The binder covers a surface of the polymerase beta nucleotidyltransferase domain-containing protein from Caldisericota that runs from a helix with exposed aliphatic side chains, across beta strands bearing acidic residues, to a neighbouring stretch of helix and loop. Every structure and effect reported here rests on computational prediction, not measurement.

Target sequence: MEEIKKITKILLKKRFITFAILFGSFATHKAKETSDIDLGIFLKKNLTILDLGELVSELETITKRQIDIVTLNKLYEENPSFAYSIITTGKVLFTKDKNALSEYKTKVFLYYFDFKPTLRLINEAFIKRISEGRIGDRNYTG

Starting nanobody: QVQLVETGGGLVQPGGSLRLSCTASGFTLSRYITTWYRQAPGKQRELVAVIMRRRGYKNYTDSVRGRFTISRDNTKNMVYLQMNSLKPEDTAVYYCNVQGGDSWGQGTQVTVSS

Structure prediction before any mutation:
Amino acid sequence: MEEIKKITKILLKKRFITFAILFGSFATHKAKETSDIDLGIFLKKNLTILDLGELVSELETITKRQIDIVTLNKLYEENPSFAYSIITTGKVLFTKDKNALSEYKTKVFLYYFDFKPTLRLINEAFIKRISEGRIGDRNYTG
Amino acid sequence: QVQLVETGGGLVQPGGSLRLSCTASGFTLSRYITTWYRQAPGKQRELVAVIMRRRGYKNYTDSVRGRFTISRDNTKNMVYLQMNSLKPEDTAVYYCNVQGGDSWGQGTQVTVSS
């Protein structure tokens, strides 16, 4: 999509953005002519409310669509289910730091499992199996 | 000049209701994902409710689901939290903010006690 290429170029130039993820209808190929573009951004530093609004306005001017920007940095603490949805259904537009992206995904999974009581019970059973020595094999996937 | 002002808190009995209001100045709330948080004494600030910009997608922490409703009035630049069936455990200072925002209001105290 040409709009997404324009967004990616603009976001790449922002020194304060480490990585960006496209999510929502554009990432799942369900976008319509009136659909918003949903973006997650991971920041090197906090943006002011006005700086965030300026970024939104810049992207809306270029794409002629409404833009939703989610700041990812604390999202897994604030709303684990939303963060989980973004990383499992979204498309990474770019990352300037592969380790930061990988660590972020790990935190999202950890908080998501901890947030859901049923998933917590499953996670506790898995941890118990590890502590009892039931995990003796290592499976490496490249 | 960016400000968020929370109002509508007070003292209520268990089972009572309150409606909190969040007013923004210096920016337009409807252009952002807006959240309500709360902080009880000695506890960490926790997310209570979130409302997305479009289509009114809403979500809630489990302890308030079915009892609290977040809503937005774009013409007044306001977001609300309707709190029904209040419990002593809901006692906290309530804050609104935009998702990822760096500015906080003073909050509004909600006290639920017999």
């Amino acid at each position: 999509m040409e709009e997404i290429k324009k967004i990616t170029k603009i976001l790449l130039k922002k020194r304060f953005i480490t990585f960006a993820i496209l999510f929502g209808s554009f990432a799942t190929h369900k976008a319509k002519e009136t659909s918003d573009i949903d973006l997650g951004i991971f920041l090197k530093k906090n943006l002011t409310i006005l700086d965030l609004g300026e970024l939104v306005s810049e992207l809306e001017t270029i794409t002629k669509r409404q833009i939703d920007i989610v700041t990812l940095n604390k999202l897994y603490e604030e709303n684990p289910s939303f963060a989980y949805s973004i990383i499992t259904t979204g498309k990474v537009l770019f990352t300037k730091d592969k380790n930061a992206l990988s660590e972020y995904k790990t935190k999202v999974f950890l908080y998501y499992f901890d947030f859901k009581p049923t998933l917590r019970l499953i996670n506790e059973a898995f941890i118990k199996r590890i502590s009892e020595g039931r995990i003796g094999d290592r499976n490496y996937t490249g | 000049q960016v400000q968020l002002v929370e109002t509508g808190g007070g003292l209520v009995q268990p089972g009572g209701s309150l409606r909190l209001s969040c007013t923004a100045s210096g920016f337009t709330l409807s252009r952002y994902i807006t959240t309500w948080y709360r902080q009880a004494p000695g506890k960490q600030r926790e997310l209570v409710a979130v409302i997305m910009r479009r289509r009114g997608y809403k979500n809630y922490t489990d302890s308030v689901r079915g009892r609290f409703t977040i809503s937005r009035d774009n013409t007044k630049n306001m977001v609300y939290l309707q709190m029904n069936s209040l419990k002593p455990e809901d006692t906290a200072v309530y804050y609104c903010n935009v998702q990822g925002g760096d500015s906080w209001g003073q909050g509004t105290q909600v006290t639920v006690s017999s």

Residues are numbered sequentially along each chain, not by an antibody scheme. At the start, the binder's V2, F27, Y32 and V98 surround I49 on the target helix. Binder R31 and R53 form salt bridges with target E60, while binder I33 and Q99 meet the target strand at V70 and T71. Each design is compared with its parent, the best design up to that point.

The first design carries R31K/R54S, and predicted affinity increases. In CDR1, position 31 exchanges its salt bridge with target E60 for a hydrogen bond to target S57. In CDR2, R54 gives up a salt bridge with target D36 and a hydrogen bond to the backbone of target T34, while serine hydrogen-bonds to both target D36 and D68. A small polar residue may let the loop settle against these carboxylates, although neither swap is tested alone. Both are carried forward.

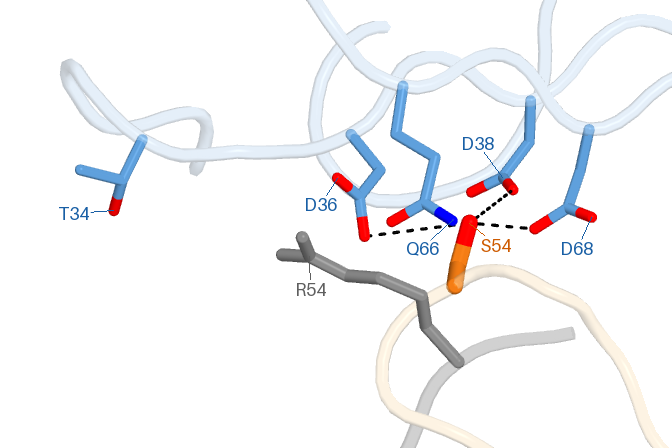
R54S, with the old side chain in gray, the new one in orange, and target T34, D36, D38, Q66 and D68 in blue. Only one of the repeated predictions is pictured each time, with dashes for its possible hydrogen bonds; a bond that most other predictions lack is treated as absent in the text.

N59A/N97G is predicted to be harmful and is dropped. CDR2 position 59 only grazes target N79 as either residue, and CDR3 position 97 loses a marginal contact with target I49. These small changes do not explain the result, though glycine might loosen the base of CDR3.

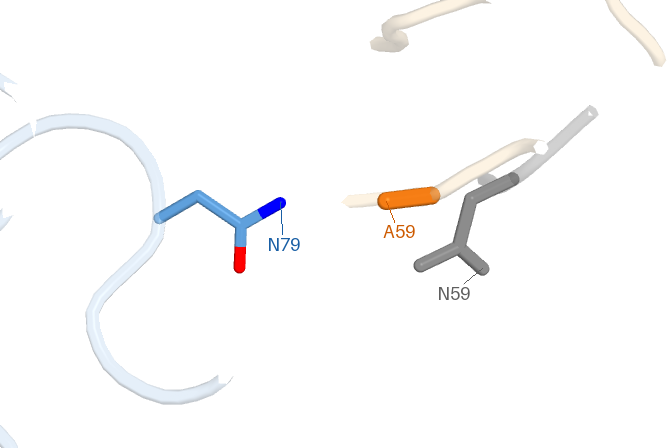
N59A beside target N79.

With I33V/G100S, predicted affinity decreases, so the parent stands. In CDR1, I33 rests against target D68 and V70, whereas valine here only brushes target I69 and V70. In CDR3, serine adds a hydrogen bond to target T71, but the adjacent Q99 loses its packing against target V70. The new bond may not repay the looser fit along the strand.

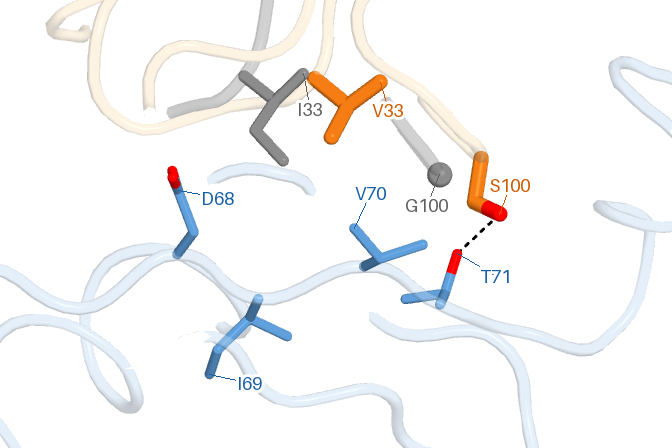
I33V/G100S with target D68, I69, V70 and T71.

G100V alone is predicted to be very harmful and is not kept. The parent's glycine lies at the edge of contact with target L47 and T71. The variant cannot be placed reliably on the target, so there are no new contacts to explain the loss.

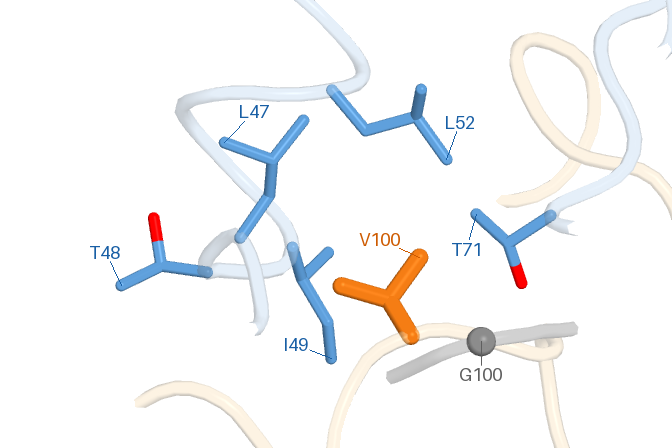
G100V near target L47, T48, I49, L52 and T71.

For R53N, predicted affinity decreases sharply. The parent's CDR2 arginine forms a salt bridge with target E60, hydrogen-bonds to the backbone of target I67 and lies against target Q66 and D68. Asparagine is neutral and probably too short to link helix and strand in this way. No dependable complex emerges, and R53 stays.

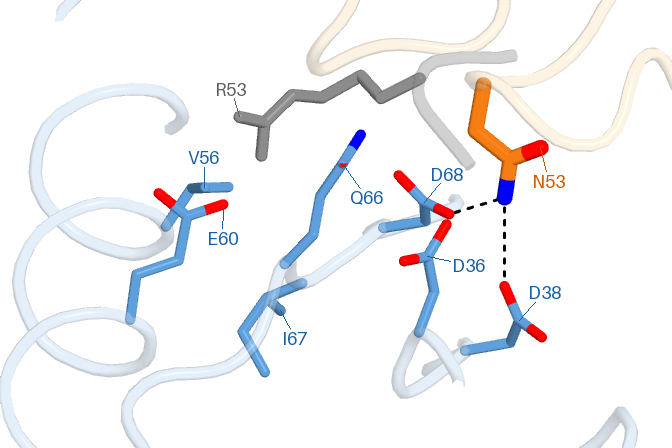
R53N amid target residues including E60, Q66, I67 and D68.

On its own, I33V is predicted to be helpful and enters the parent. Valine keeps the packing against target D68 and V70 with one carbon fewer. Elsewhere, binder K31 gains contact with target G53, binder L47 meets target N79, and binder V50 replaces M52 against target F82, suggesting that the smaller side chain allows a slight reseating. The earlier loss with I33V/G100S therefore points to the serine, at least in that pairing.

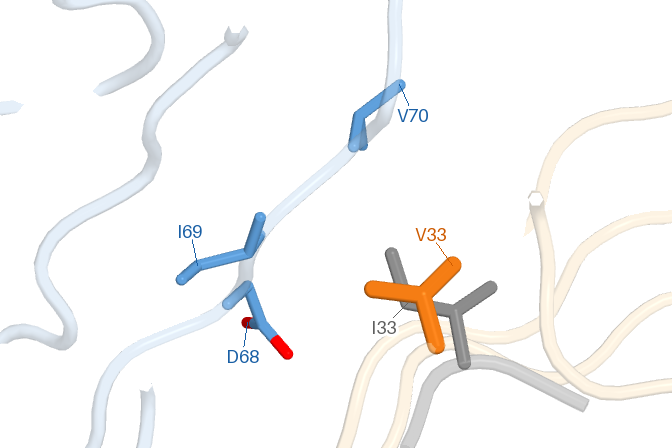
I33V facing target D68, I69 and V70.

R55H leaves predicted affinity about the same. This CDR2 arginine scarcely reaches target T34 and D36, while histidine lies against D36. Binder V2 gains contact with target I49 as binder V50 loses it with target F82, and these shifts may cancel. The parent is retained.

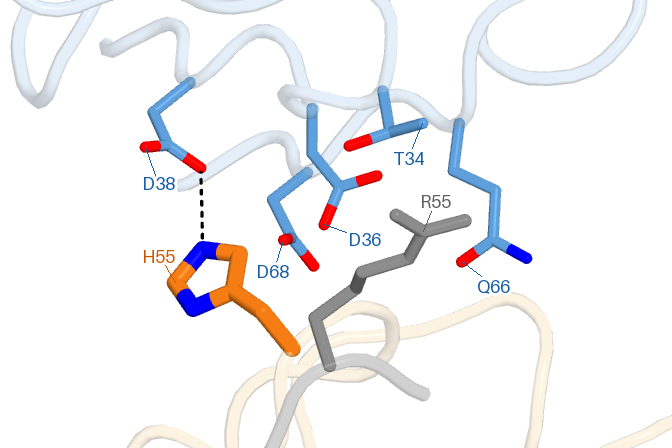
R55H with target T34, D36, D38, Q66 and D68.

The design Y32G/V98I shows a large decrease in predicted affinity and is discarded. In CDR1, Y32 hydrogen-bonds to the backbone of target I49 and covers target I49, L52 and G53; V98 in CDR3 also touches I49. The variant has no well-defined binding mode. Removing the aromatic ring is a plausible cause, but crowding by isoleucine cannot be excluded.

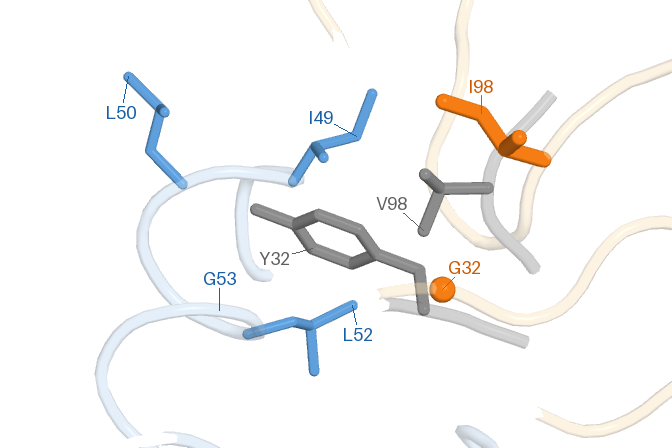
Y32G/V98I around target I49, L50, L52 and G53.

N59L/S103T is predicted to be harmless but brings no gain, and it is not adopted. Leucine turns a glancing contact with target F82 into hydrophobic packing, perhaps offset as binder V50 leaves that ring and binder L47 leaves target N79. CDR3 position 103 remains at the fringe of target I49.

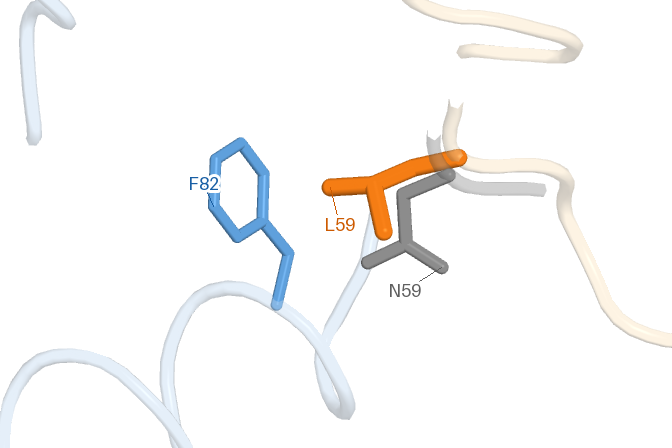
N59L next to target F82.

When Y57R/G100V is introduced, predicted affinity increases, and this design becomes the parent. Y57 in CDR2 has no lasting target contact, whereas arginine forms salt bridges with target D38 and D68, complementing the acidic strands. V100 now packs against target T48, I49 and L52, adding nonpolar surface that glycine lacks. Since G100V is predicted to be very harmful in the earlier parent, its effect evidently depends on context, presumably on R57, V33 or both.

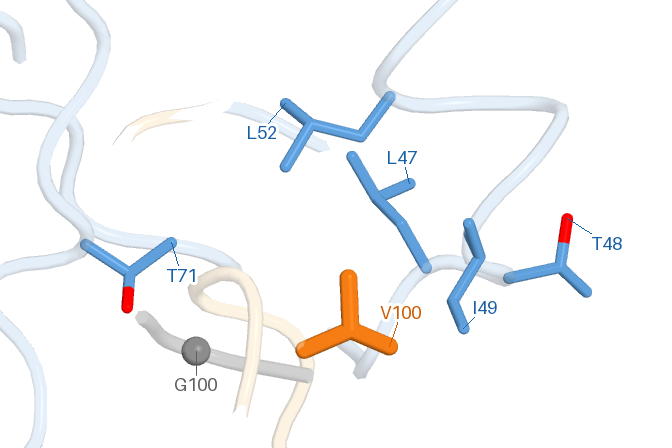
G100V with target L47, T48, I49, L52 and T71.

S54D/V98P is predicted to be strongly harmful and is rejected. In the parent, S54 hydrogen-bonds to target D36 and Q66, and V98 sits against target I49; the variant yields no trustworthy arrangement. Aspartate would bring negative charge to an acidic patch, and proline could distort the CDR3 backbone, so either may be responsible.

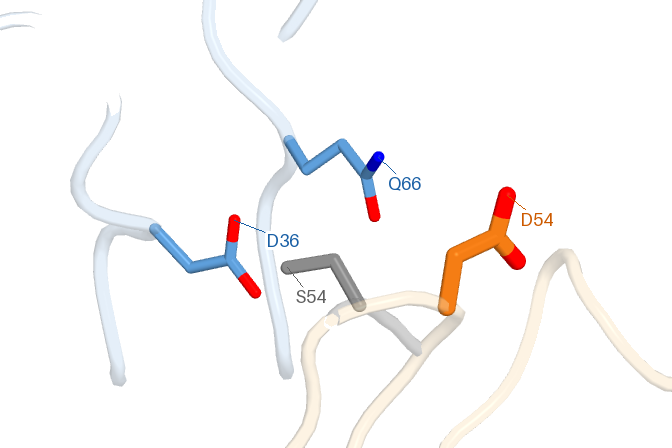
S54D beside target D36 and Q66.

With the CDR1 swap T34S, predicted affinity increases, and serine is carried forward. Neither residue makes a stable target contact, so the effect is probably indirect. The backbone of binder L47 now hydrogen-bonds to target N79 in place of a packing contact, binder R53 lies against target D68, and binder Q99 gains a hydrogen bond to target T71. Losing a methyl group may let the surrounding structure adjust.

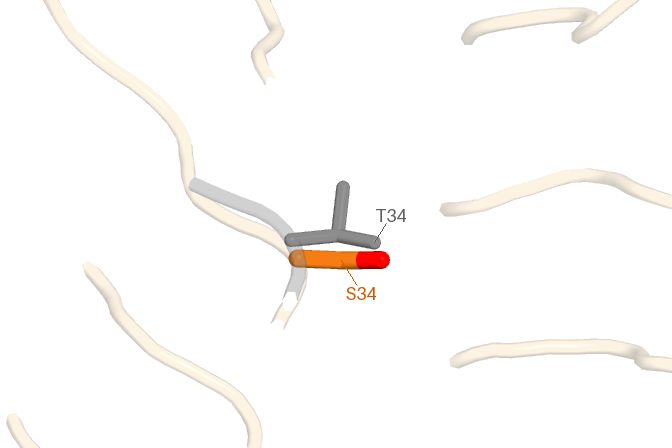
T34S in the binder, with no target residue close enough to draw.

M52W/R57N causes a steep decrease in predicted affinity and is set aside. In CDR2, the parent's M52 fits among target F23, D68 and F82, and its R57 pairs with target D38. No credible complex is obtained for the variant. Tryptophan may be too bulky for a site that accepts flexible methionine, and asparagine removes a complementary charge, but the two effects cannot be separated.

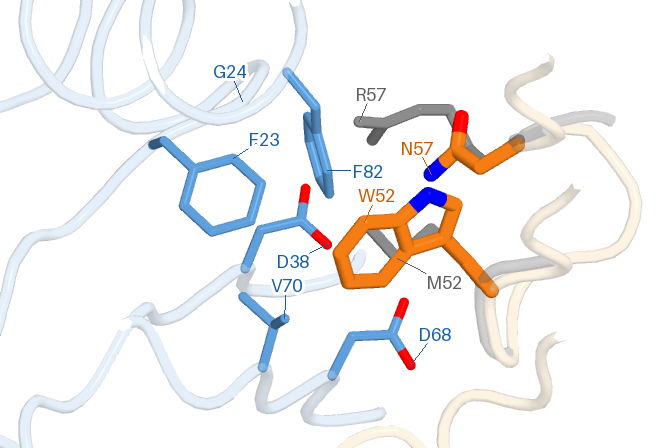
M52W/R57N among target residues including F23, D38, D68 and F82.

R55G is predicted to be harmless, with no advantage over the parent, which stays. Neither arginine nor glycine holds a contact with the target here, consistent with the earlier tolerance of histidine.

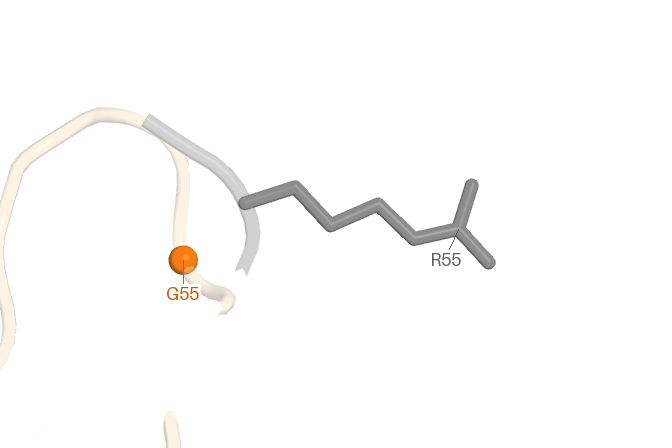
R55G, with no target residue near enough to be shown.

After R57K, predicted affinity is essentially unchanged, and arginine is kept. Lysine preserves the salt bridge to target D38 and also reaches target D68, suggesting that positive charge matters more here than the shape of the group carrying it.

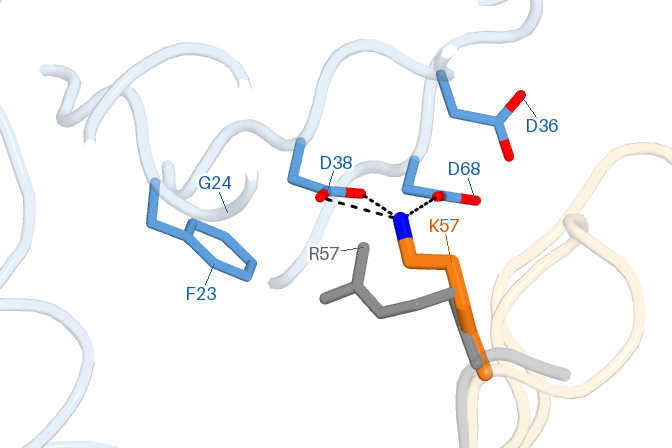
R57K with target F23, G24, D36, D38 and D68.

The swap S103D is predicted to be neutral and is not taken up. Both side chains lie against target I49. Other contacts rearrange without apparent net benefit: binder N59 gains a hydrogen bond to target N79, for example, while binder D102 loses one to target N46.

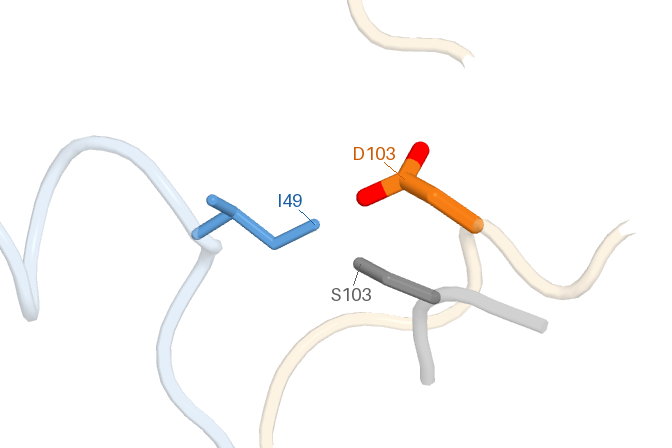
S103D beside target I49.

With F27T/S54D, predicted affinity decreases greatly, and the binder's placement becomes uncertain. Threonine removes the CDR1 aromatic ring that rests on target I49, and aspartate replaces a serine hydrogen-bonded to target D36. Both designs containing S54D fare badly, which fits charge repulsion, although that swap is never isolated.

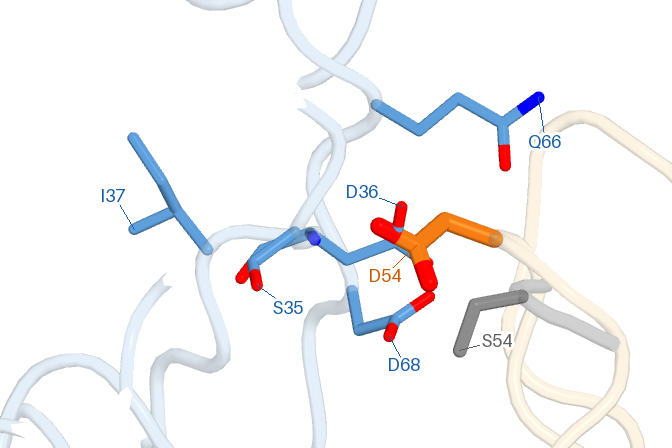
S54D laid onto the parent's pose, with target S35, D36, I37, Q66 and D68.

The best design overall carries R31K/I33V/T34S/R54S/Y57R/G100V. Its predicted affinity is far above that of the starting nanobody, and its interface is modelled with confidence.

Final sequence: QVQLVETGGGLVQPGGSLRLSCTASGFTLSKYVSTWYRQAPGKQRELVAVIMRSRGRKNYTDSVRGRFTISRDNTKNMVYLQMNSLKPEDTAVYYCNVQVGDSWGQGTQVTVSS

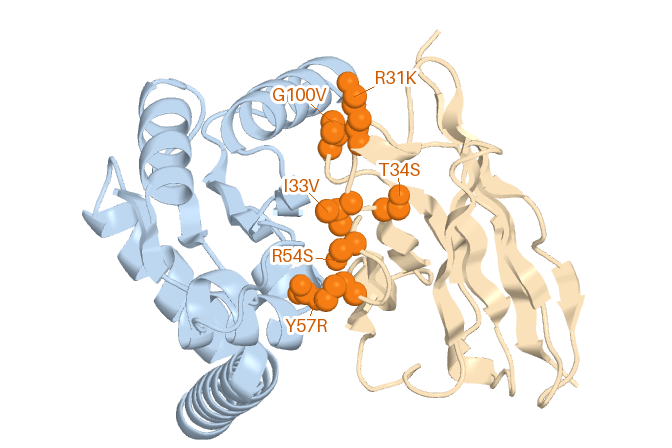
The final complex, with the target in pale blue, the binder in pale orange and the side chains that differ from the start as orange spheres.

The predictions favor a binder that combines hydrophobic cover of the target helix with positive or small polar groups over the acidic strands. Around target I49, this means aromatic F27 and Y32 and aliphatic V2 and V98 on the binder, with V100 favored only alongside V33 and R57. In CDR2, they favor a long, cationic R53 for target E60, arginine or lysine at 57 for target D38, and a small hydrogen-bond donor at 54 for target D36. The binder's compact V33 and polar Q99 fit the target strand at V70 and T71, its flexible M52 meets target F23 and F82, and its S34 appears to help indirectly. Binder positions 55 and 103 tolerate the swaps tried. The predictions argue against shortening R53 and, less certainly because the swaps come in pairs, against an acid at binder position 54, serine at 100, proline at 98, extra bulk at 52, loss of charge at 57, or removal of the aromatic rings around target I49.